# Mutants of a minibinder against a TIGR02453 family protein

The starting design was a 63-residue minibinder modelled with its first and third helices against a TIGR02453 family protein from Eubacteriales. Nothing was measured in a laboratory; all structures and effects were computed.

Target sequence: MSFNGFSGEALKFLFENRMNNSKEWYDSHKPDYKKYVYVPFVELIKELTPAMLEIDQQIITIPSKLISRVRRDTRFTKDKTLYRDNAWIVFLRDKSIMSTSPSFWFGITQKGSSYGVGFYGVETSSMANMREMIIKRHPLFMDALACYESQNKFVIGGDMYKRSKFPDQPENLKLWLDRKNIYFESVQEGFNLAFSKELPDVLRQDFLRLKPIYDFLSMLAAYGG

Starting design: MRAENRLFDAIAAFMKRVRNDPAFDGLTADEILAKLAKTLEKAGFTPELIEFAKRYSRFYGLN

This is the structural model for those sequences.
Amino acid sequence: MSFNGFSGEALKFLFENRMNNSKEWYDSHKPDYKKYVYVPFVELIKELTPAMLEIDQQIITIPSKLISRVRRDTRFTKDKTLYRDNAWIVFLRDKSIMSTSPSFWFGITQKGSSYGVGFYGVETSSMANMREMIIKRHPLFMDALACYESQNKFVIGGDMYKRSKFPDQPENLKLWLDRKNIYFESVQEGFNLAFSKELPDVLRQDFLRLKPIYDFLSMLAAYGG
Amino acid sequence: MRAENRLFDAIAAFMKRVRNDPAFDGLTADEILAKLAKTLEKAGFTPELIEFAKRYSRFYGLN
């Protein structure tokens, strides 16, 4: 069984499910969800799993644990919208350590897709450790910096402080130092990539190339200890 | 090629033009959607798919 690209039926399902926003509608269209959203993600995960394990042997490989849920958890939010209009996979070690361990992701949205590596939410102590490693020019940071600066596909992101805490540092390092969170993202406007049967090959190559950044981010929680 | 894939590719291409081409500046949502519908009609999409594309684009493409 092989991945043949996501289809427009996936996007149509996600849109209609969001617009109808009801359990009754979802239940009556669940076969479309499985066929056009869930199964393609399972196939994509199976194609990527060998490369993900090469990067980090501790990554979870069970597809059902890596695929986003269709229904939002609204128990503790003001927004009570039940169903998402997007879907994604996340390669991570353990959901209980998401704030201290980076992850790789690929997601489809109504405007295209995106993928990359980074933190969803990160412990402030991990970011403090990151800044210390950067100031000291730690070898893992230098490898991650070289990795980032040798390519033009991924863009560094994450909320920044309004005022730089490191005005004396070079501008290219402040892009890392002045962040509250950090991730590296390729945004694909339109659906050429998501609809392509080559998607697993593209993601495999790119995730392997991002390993120096992943390794650096993986050290942050343990640094100094 | 699946018809829904061609539709979403066409929508994405059209919305990219809307964002980047000054000729669309100042047009209302209805004017832009009418141009989308005409573009899709010329490309041979069914009326049902064109109506879907207008609903979809009103929600996501015109902000």
């Amino acid at each position: 069984m092989s991945f043949n690209g996501f289809s427009g039926e996936a996007l149509k399902f996600l849109f209609e499910n969001r617009m109808n926003n009801s359990k009754e509608w979802y239940d009556s269209h669940k076969p479309d969800y499985k066929k056009y959203v869930y199964v393609p993600f399972v196939e994509l995960i199976k194609e990527l799993t060998p490369a993900m394990l090469e990067i980090d042997q501790q990554i979870i490989t069970i597809p059902s644990k890596l695929i986003s849920r269709v229904r939002r958890d609204t128990r503790f939010t003001k927004d009570k919208t039940l169903y998402r209009d997007n879907a994604w996979i996340v390669f991570l070690r353990d959901k209980s350590i998401m704030s201290t361990s980076p992850s790789f992701w690929f997601g489809i949205t109504q405007k295209g897709s995106s993928y990359g590596v980074g933190f969803y939410g990160v412990e402030t102590s991990s970011m403090a450790n990151m800044r210390e490693m950067i100031i000291k020019r730690h070898p893992l940071f230098m490898d991650a910096l070289a990795c980032y600066e040798s390519q033009n596909k991924f863009v560094i992101g994450g909320d920044m402080y309004k005022r730089s805490k490191f005005p004396d540092q070079p501008e290219n390092l402040k892009l890392w130092l002045d962040r509250k969170n950090i991730y590296f993202e390729s945004v694909q406007e339109g659906f050429n990539l998501a609809f392509s049967k080559e998607l697993p090959d593209v993601l495999r190559q790119d995730f392997l190339r991002l390993k120096p950044i992943y390794d650096f981010l993986s050290m942050l929680a343990a640094y100094g200890g | 090629m699946r018809a829904e894939n061609r539709l979403f590719d066409a929508i994405a291409a059209f919305m990219k033009r809307v964002r980047n081409d000054p000729a669309f500046d100042g047009l209302t949502a209805d004017e832009i959607l009418a141009k989308l519908a005409k573009t899709l009609e010329k490309a041979g999409f069914t009326p049902e798919l064109i109506e879907f594309a207008k609903r979809y684009s009103r929600f996501y493409g015109l902000n």

On binder helix 1, Asn5, Phe8, Asp9 and Ala12 covered a patch around target Gly8, Leu11, Phe191 and Phe195. On helix 3, Phe52, Tyr56, Phe59 and Tyr60 gathered around target Phe15. Each mutant was compared with its parent, the best design up to that point.

## Asn5Glu and Phe8Tyr

The Asn5Glu/Phe8Tyr mutant's predicted affinity decreased sharply. In the parent, Asn5 hydrogen-bonded to the backbone of target Gly8, while Phe8 lay among target Gly8, Leu11, Lys12, Phe191 and Phe195. The mutant could not be placed reliably, and this pair alone did not show which mutation was responsible.

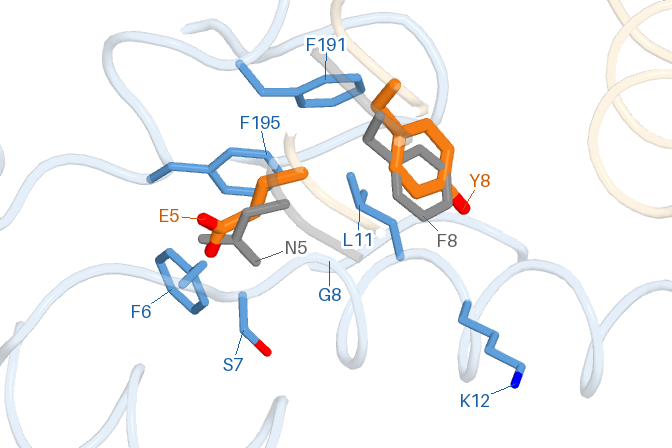
Asn5Glu and Phe8Tyr, with old side chains in gray, new ones in orange, and target residues, including Gly8, Leu11 and Phe195, in blue. Throughout, dashed lines are the polar contacts of just the one model drawn; some don't hold up in repeat predictions, and the text doesn't count them.

## Phe8Tyr

The Phe8Tyr mutant was predicted to bind much worse. It had no dependable pose, and this mutation alone sufficed for a large loss. Tyrosine adds only a hydroxyl, which was probably hard to accommodate in the largely nonpolar site formed by target Leu11, Phe191 and Phe195.

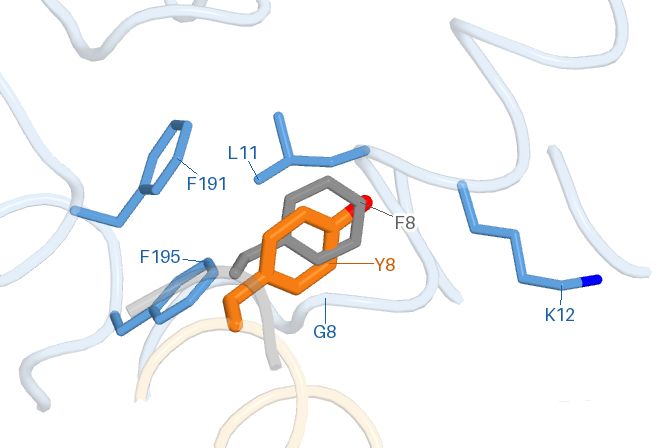
Phe8Tyr beside target Gly8, Leu11, Lys12, Phe191 and Phe195.

## Asn5Leu

The computed consequence of Asn5Leu was weakened binding. Asn5 had touched target Ser7 and Phe195 while bonding to the Gly8 backbone. Leucine is similar in size, but its side chain cannot hydrogen-bond, a plausible cause of the loss, although the mutant's placement was uncertain.

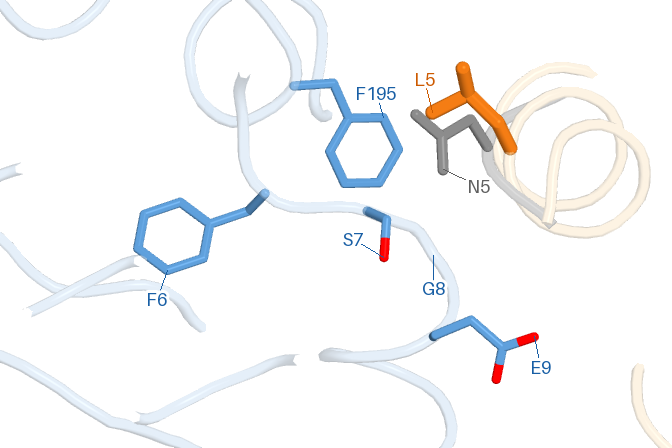
Asn5Leu near target Ser7, Gly8 and Phe195.

## Glu4His and Phe8Leu

For the Glu4His/Phe8Leu mutant, predicted affinity declined steeply. Glu4, on helix 1, had rested against target Gly8 and Glu9. Leucine may have filled the Phe8 site less completely than the ring, but no reliable arrangement emerged and the two effects could not be separated.

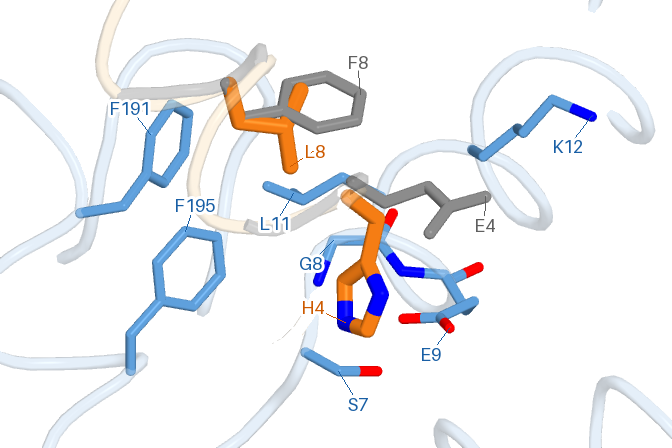
Glu4His and Phe8Leu, overlaid on the parent's pose, with target Gly8, Glu9, Leu11, Phe191 and Phe195.

## Tyr56Met

Once Tyr56Met was introduced, the modelled interaction weakened greatly. Tyr56 had leaned on target Phe15 and Gln110, hydrogen-bonding to both the side chain and backbone of the latter. Methionine's contacts could not be established; its flexible, unbranched chain may have made a poorer partner for Phe15.

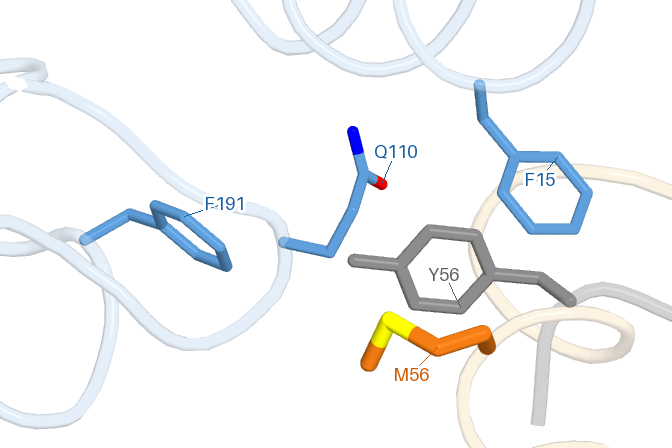
Tyr56Met with target Phe15, Gln110 and Phe191.

## Glu4Asp

The Glu4Asp mutant's computed affinity decreased markedly. Glu4 had packed against target Gly8 and Glu9 despite sharing the latter's negative charge. Aspartate keeps that charge on a shorter chain and is less favorable in helices. Either feature might have mattered, but without a trustworthy pose the cause remained open.

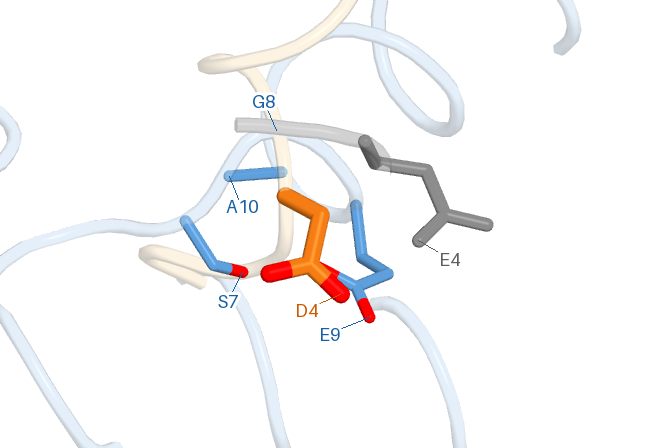
Glu4Asp, superimposed on the parent's pose, with target Ser7, Gly8, Glu9 and Ala10.

## Phe52Asn and Phe59Leu

The Phe52Asn/Phe59Leu mutant was expected to bind far worse. Phe52 had covered target Lys12, Phe15 and Glu16, and Phe59 had met target Phe15 and Met19. Removing both rings probably stripped much of the nonpolar packing from helix 3, although the new contacts and each mutation's share were unresolved.

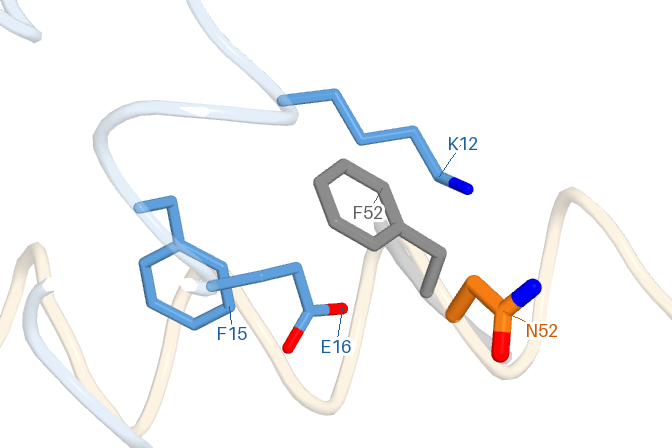
Phe52Asn, overlaid on the parent's pose, with target Lys12, Phe15 and Glu16.

## Asn5Thr and Tyr60Leu

The predicted consequence of Asn5Thr with Tyr60Leu was weakened binding. Tyr60 had contacted target Phe15, Asp85 and Gln110 and hydrogen-bonded to Asp85. Leucine cannot supply that bond, whereas threonine keeps a polar group at position 5. The mutant's position was uncertain, however, and neither mutation was tested alone.

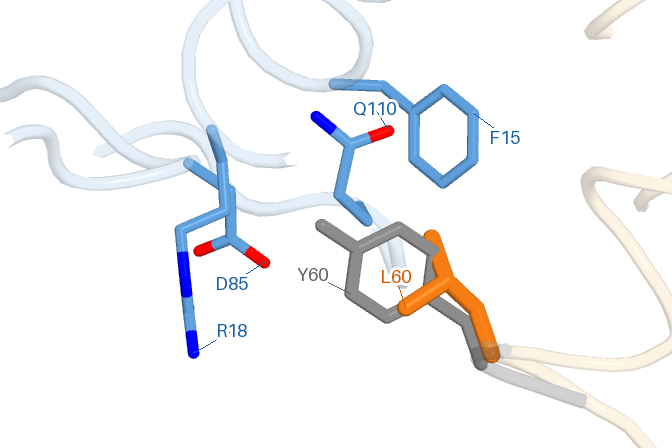
Tyr60Leu among target Phe15, Arg18, Asp85 and Gln110.

## Gly61Tyr

For the Gly61Tyr mutant, predicted affinity improved greatly. Gly61, on helix 3, had made no consistent contact with the target. The new tyrosine lay against target Lys111, and the backbone of binder Tyr60 gained a hydrogen bond to the same lysine. An aromatic ring suits lysine's long side chain, and replacing glycine may also have steadied the helix. This mutant replaced the starting design as the parent.

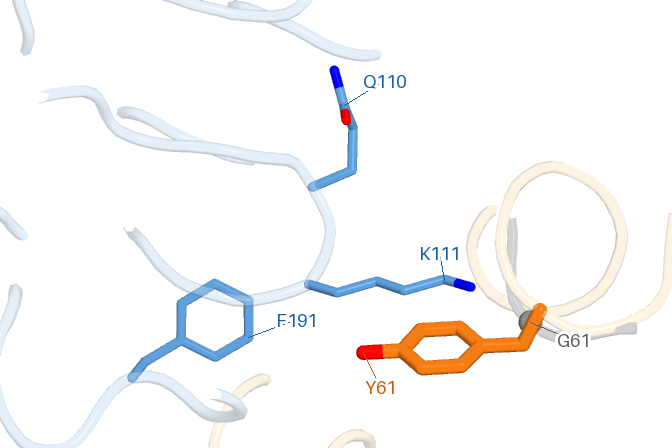
Gly61Tyr with target Gln110, Lys111 and Phe191.

## Arg19Pro

Once Arg19Pro was introduced, the modelled interaction strengthened. Arg19, on helix 1, had formed a salt bridge with target Glu189, whereas proline made no lasting contact. The contacts therefore did not explain the gain. The mutation was carried forward alongside Gly61Tyr.

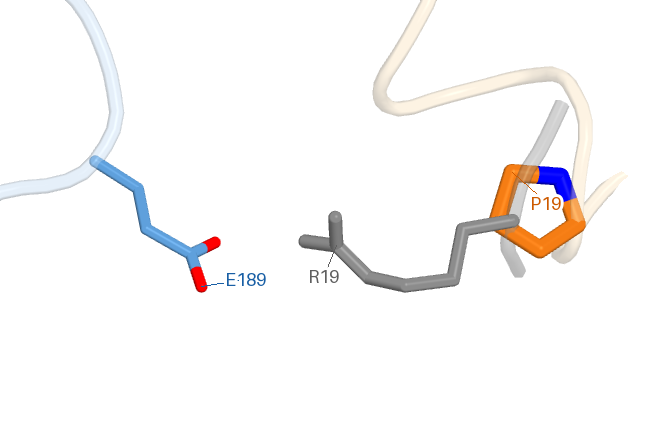
Arg19Pro and target Glu189.

## Arg55Lys and Tyr61Arg

The Arg55Lys/Tyr61Arg mutant's predicted affinity decreased sharply. Arg55, on helix 3, had touched target Phe15 and formed a salt bridge with target Glu16. Lysine retains the charge with less reach, while arginine at position 61 would bring a positive charge near target Lys111. Either could have been costly, and the mutant found no well-defined position.

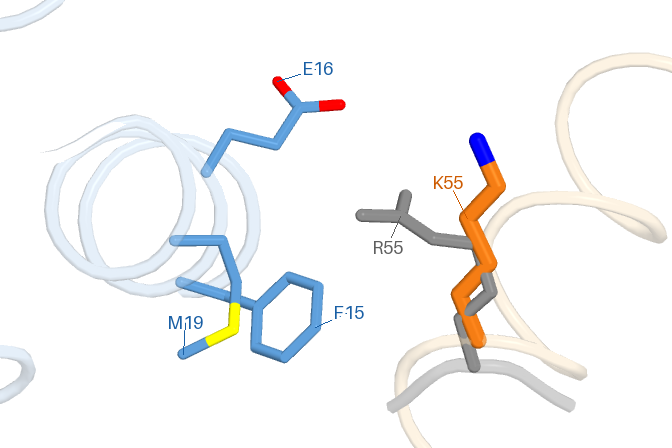
Arg55Lys beside target Phe15, Glu16 and Met19.

## Asp9Leu

The Asp9Leu mutant was predicted to bind better. Asp9 had reached only target Phe195, whereas leucine extended across Phe191, Asn192 and Phe195. A hydrocarbon side chain probably suited this aromatic patch better than a carboxylate. Elsewhere, binder Arg2 gained a salt bridge with target Glu9, and binder Phe59 came against target Arg18. The mutant became the parent.

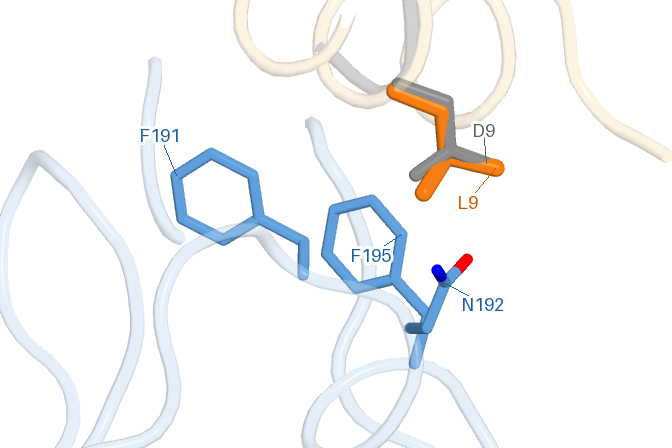
Asp9Leu with target Phe191, Asn192 and Phe195.

## Leu9Ile and Tyr61Glu

The computed consequence of Leu9Ile with Tyr61Glu was greatly weakened binding. Isoleucine retained only the contact with target Phe195, and glutamate merely grazed target Lys111. Binder Ala12 also parted from target Phe191, as did binder Phe59 from target Arg18. Packing thinned on both helices, so the loss could not be assigned to one mutation.

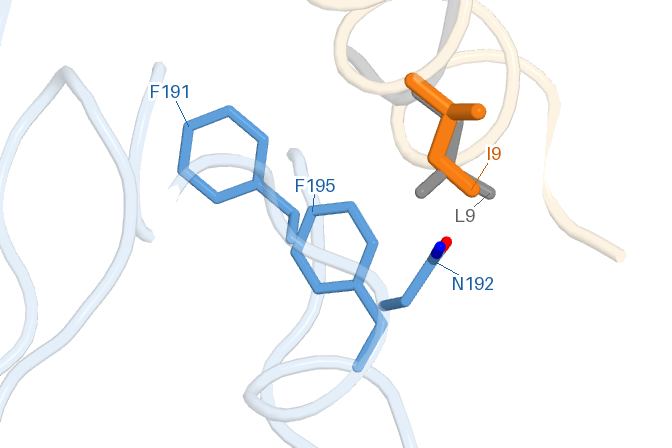
Leu9Ile beside target Phe191, Asn192 and Phe195.

## Tyr61Asp

For the Tyr61Asp mutant, predicted affinity declined steeply. This happened even though aspartate formed a salt bridge with target Lys111 and binder Phe8 regained a contact with target Lys12 that the parent lacked. Charge pairing apparently could not replace the ring's packing, and aspartate may also have suited the helix poorly.

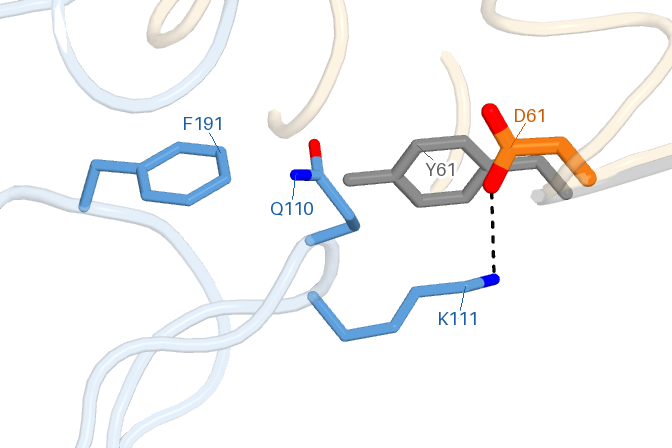
Tyr61Asp near target Gln110, Lys111 and Phe191.

## Phe8Tyr and Tyr60Gln

Once Phe8Tyr and Tyr60Gln were introduced, the modelled interaction weakened severely. No credible pose remained. Glutamine removed the ring that had met target Phe15 and the hydroxyl suited to target Asp85. Since Phe8Tyr alone had been very damaging in the starting design, the contribution of Tyr60Gln was unclear.

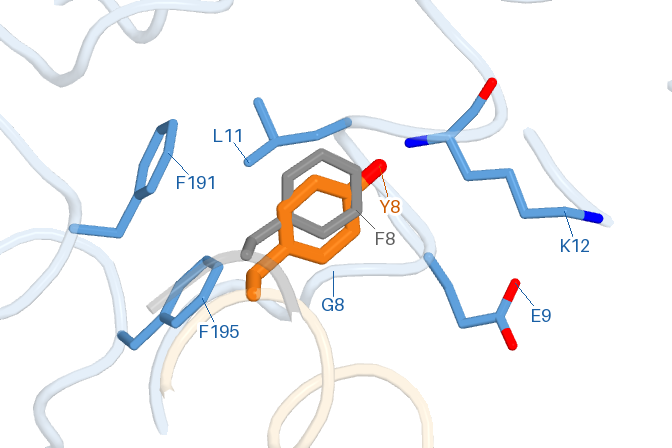
Phe8Tyr among target Gly8, Leu11, Lys12, Phe191 and Phe195.

## Tyr56Leu

The Tyr56Leu mutant's predicted affinity was roughly maintained. Leucine stayed against target Phe15 but gave up the packing and backbone hydrogen bond with target Gln110, while binder Phe8 picked up target Lys12. This suggested that covering Phe15 mattered more than bonding to Gln110. Branched leucine may have fitted better than methionine, although the two were tested in different parents. Tyr56 was retained.

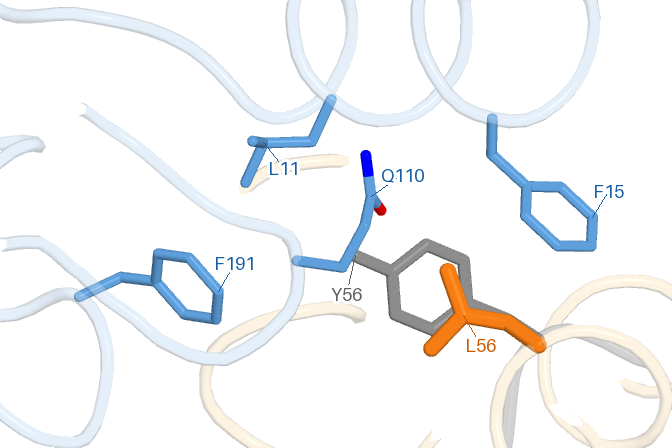
Tyr56Leu with target Leu11, Phe15, Gln110 and Phe191.

## Arg2Ser and Asn5Thr

The Arg2Ser/Asn5Thr mutant was expected to bind better. In the loop before helix 1, Ser2 replaced arginine's salt bridge to target Glu9 with a hydrogen bond. Thr5 left target Ser7 but kept the bond to the Gly8 backbone and the contact with Phe195, and binder Phe8 again reached target Lys12. Smaller polar residues may have let the helix settle more snugly, though neither could be credited alone. Both were kept.

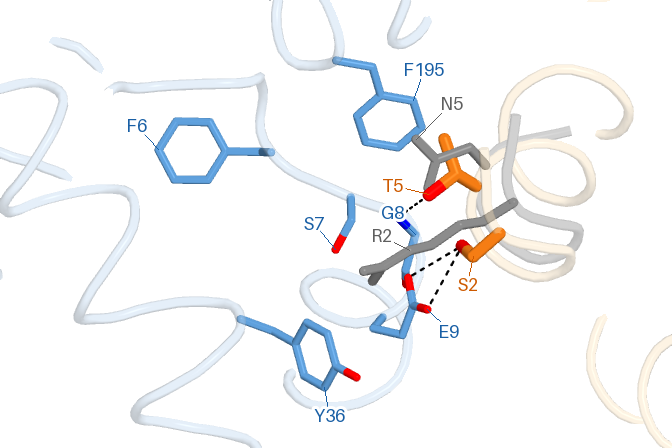
Arg2Ser and Asn5Thr near target Ser7, Gly8, Glu9 and Phe195.

## The design with Arg2Ser, Asn5Thr, Asp9Leu, Arg19Pro and Gly61Tyr

The best design of the series combined these five mutations. It was predicted to bind far better than the starting design, and its interface was modelled with confidence.

Final design: MSAETRLFLAIAAFMKRVPNDPAFDGLTADEILAKLAKTLEKAGFTPELIEFAKRYSRFYYLN

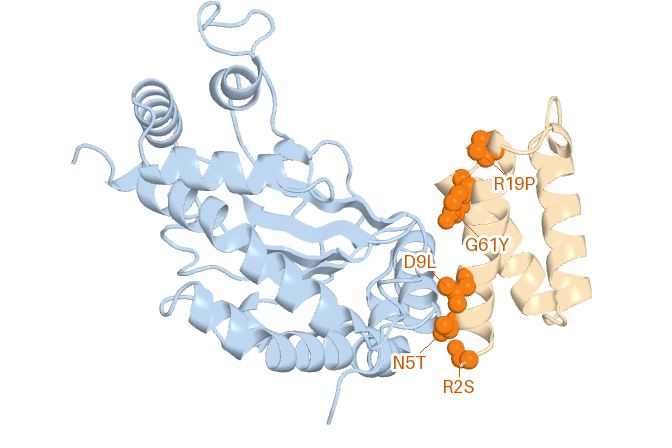
The final complex, with the target in pale blue, the binder in pale orange, and side chains that differ from the start as orange spheres.

## What the predictions favored

On helix 1, the predictions favored nonpolar side chains over target Leu11, Phe191 and Phe195, with phenylalanine at binder position 8 and leucine at 9. At the edge of this patch they favored glutamate over aspartate at 4, and a small polar residue at 5 able to bond to the target Gly8 backbone, best as threonine paired with serine at 2. Proline was preferred to arginine at 19 for no evident interface reason.

On helix 3, the favored designs surrounded target Phe15 with large side chains: phenylalanine at 52 and 59, tyrosine or leucine at 56, arginine at 55 pairing with target Glu16, and tyrosine at 60 bonding to target Asp85. Positions 52, 55, 59 and 60 were changed only in double mutants, so their individual needs were less certain. Tyrosine at 61, against target Lys111, gave the largest predicted gain.

The clearest changes to avoid were an added hydroxyl at binder position 8, leucine at 5, methionine at 56, and aspartate at 4, 9 or 61. Overall, the predictions rewarded well-fitted nonpolar and aromatic packing more consistently than salt bridges.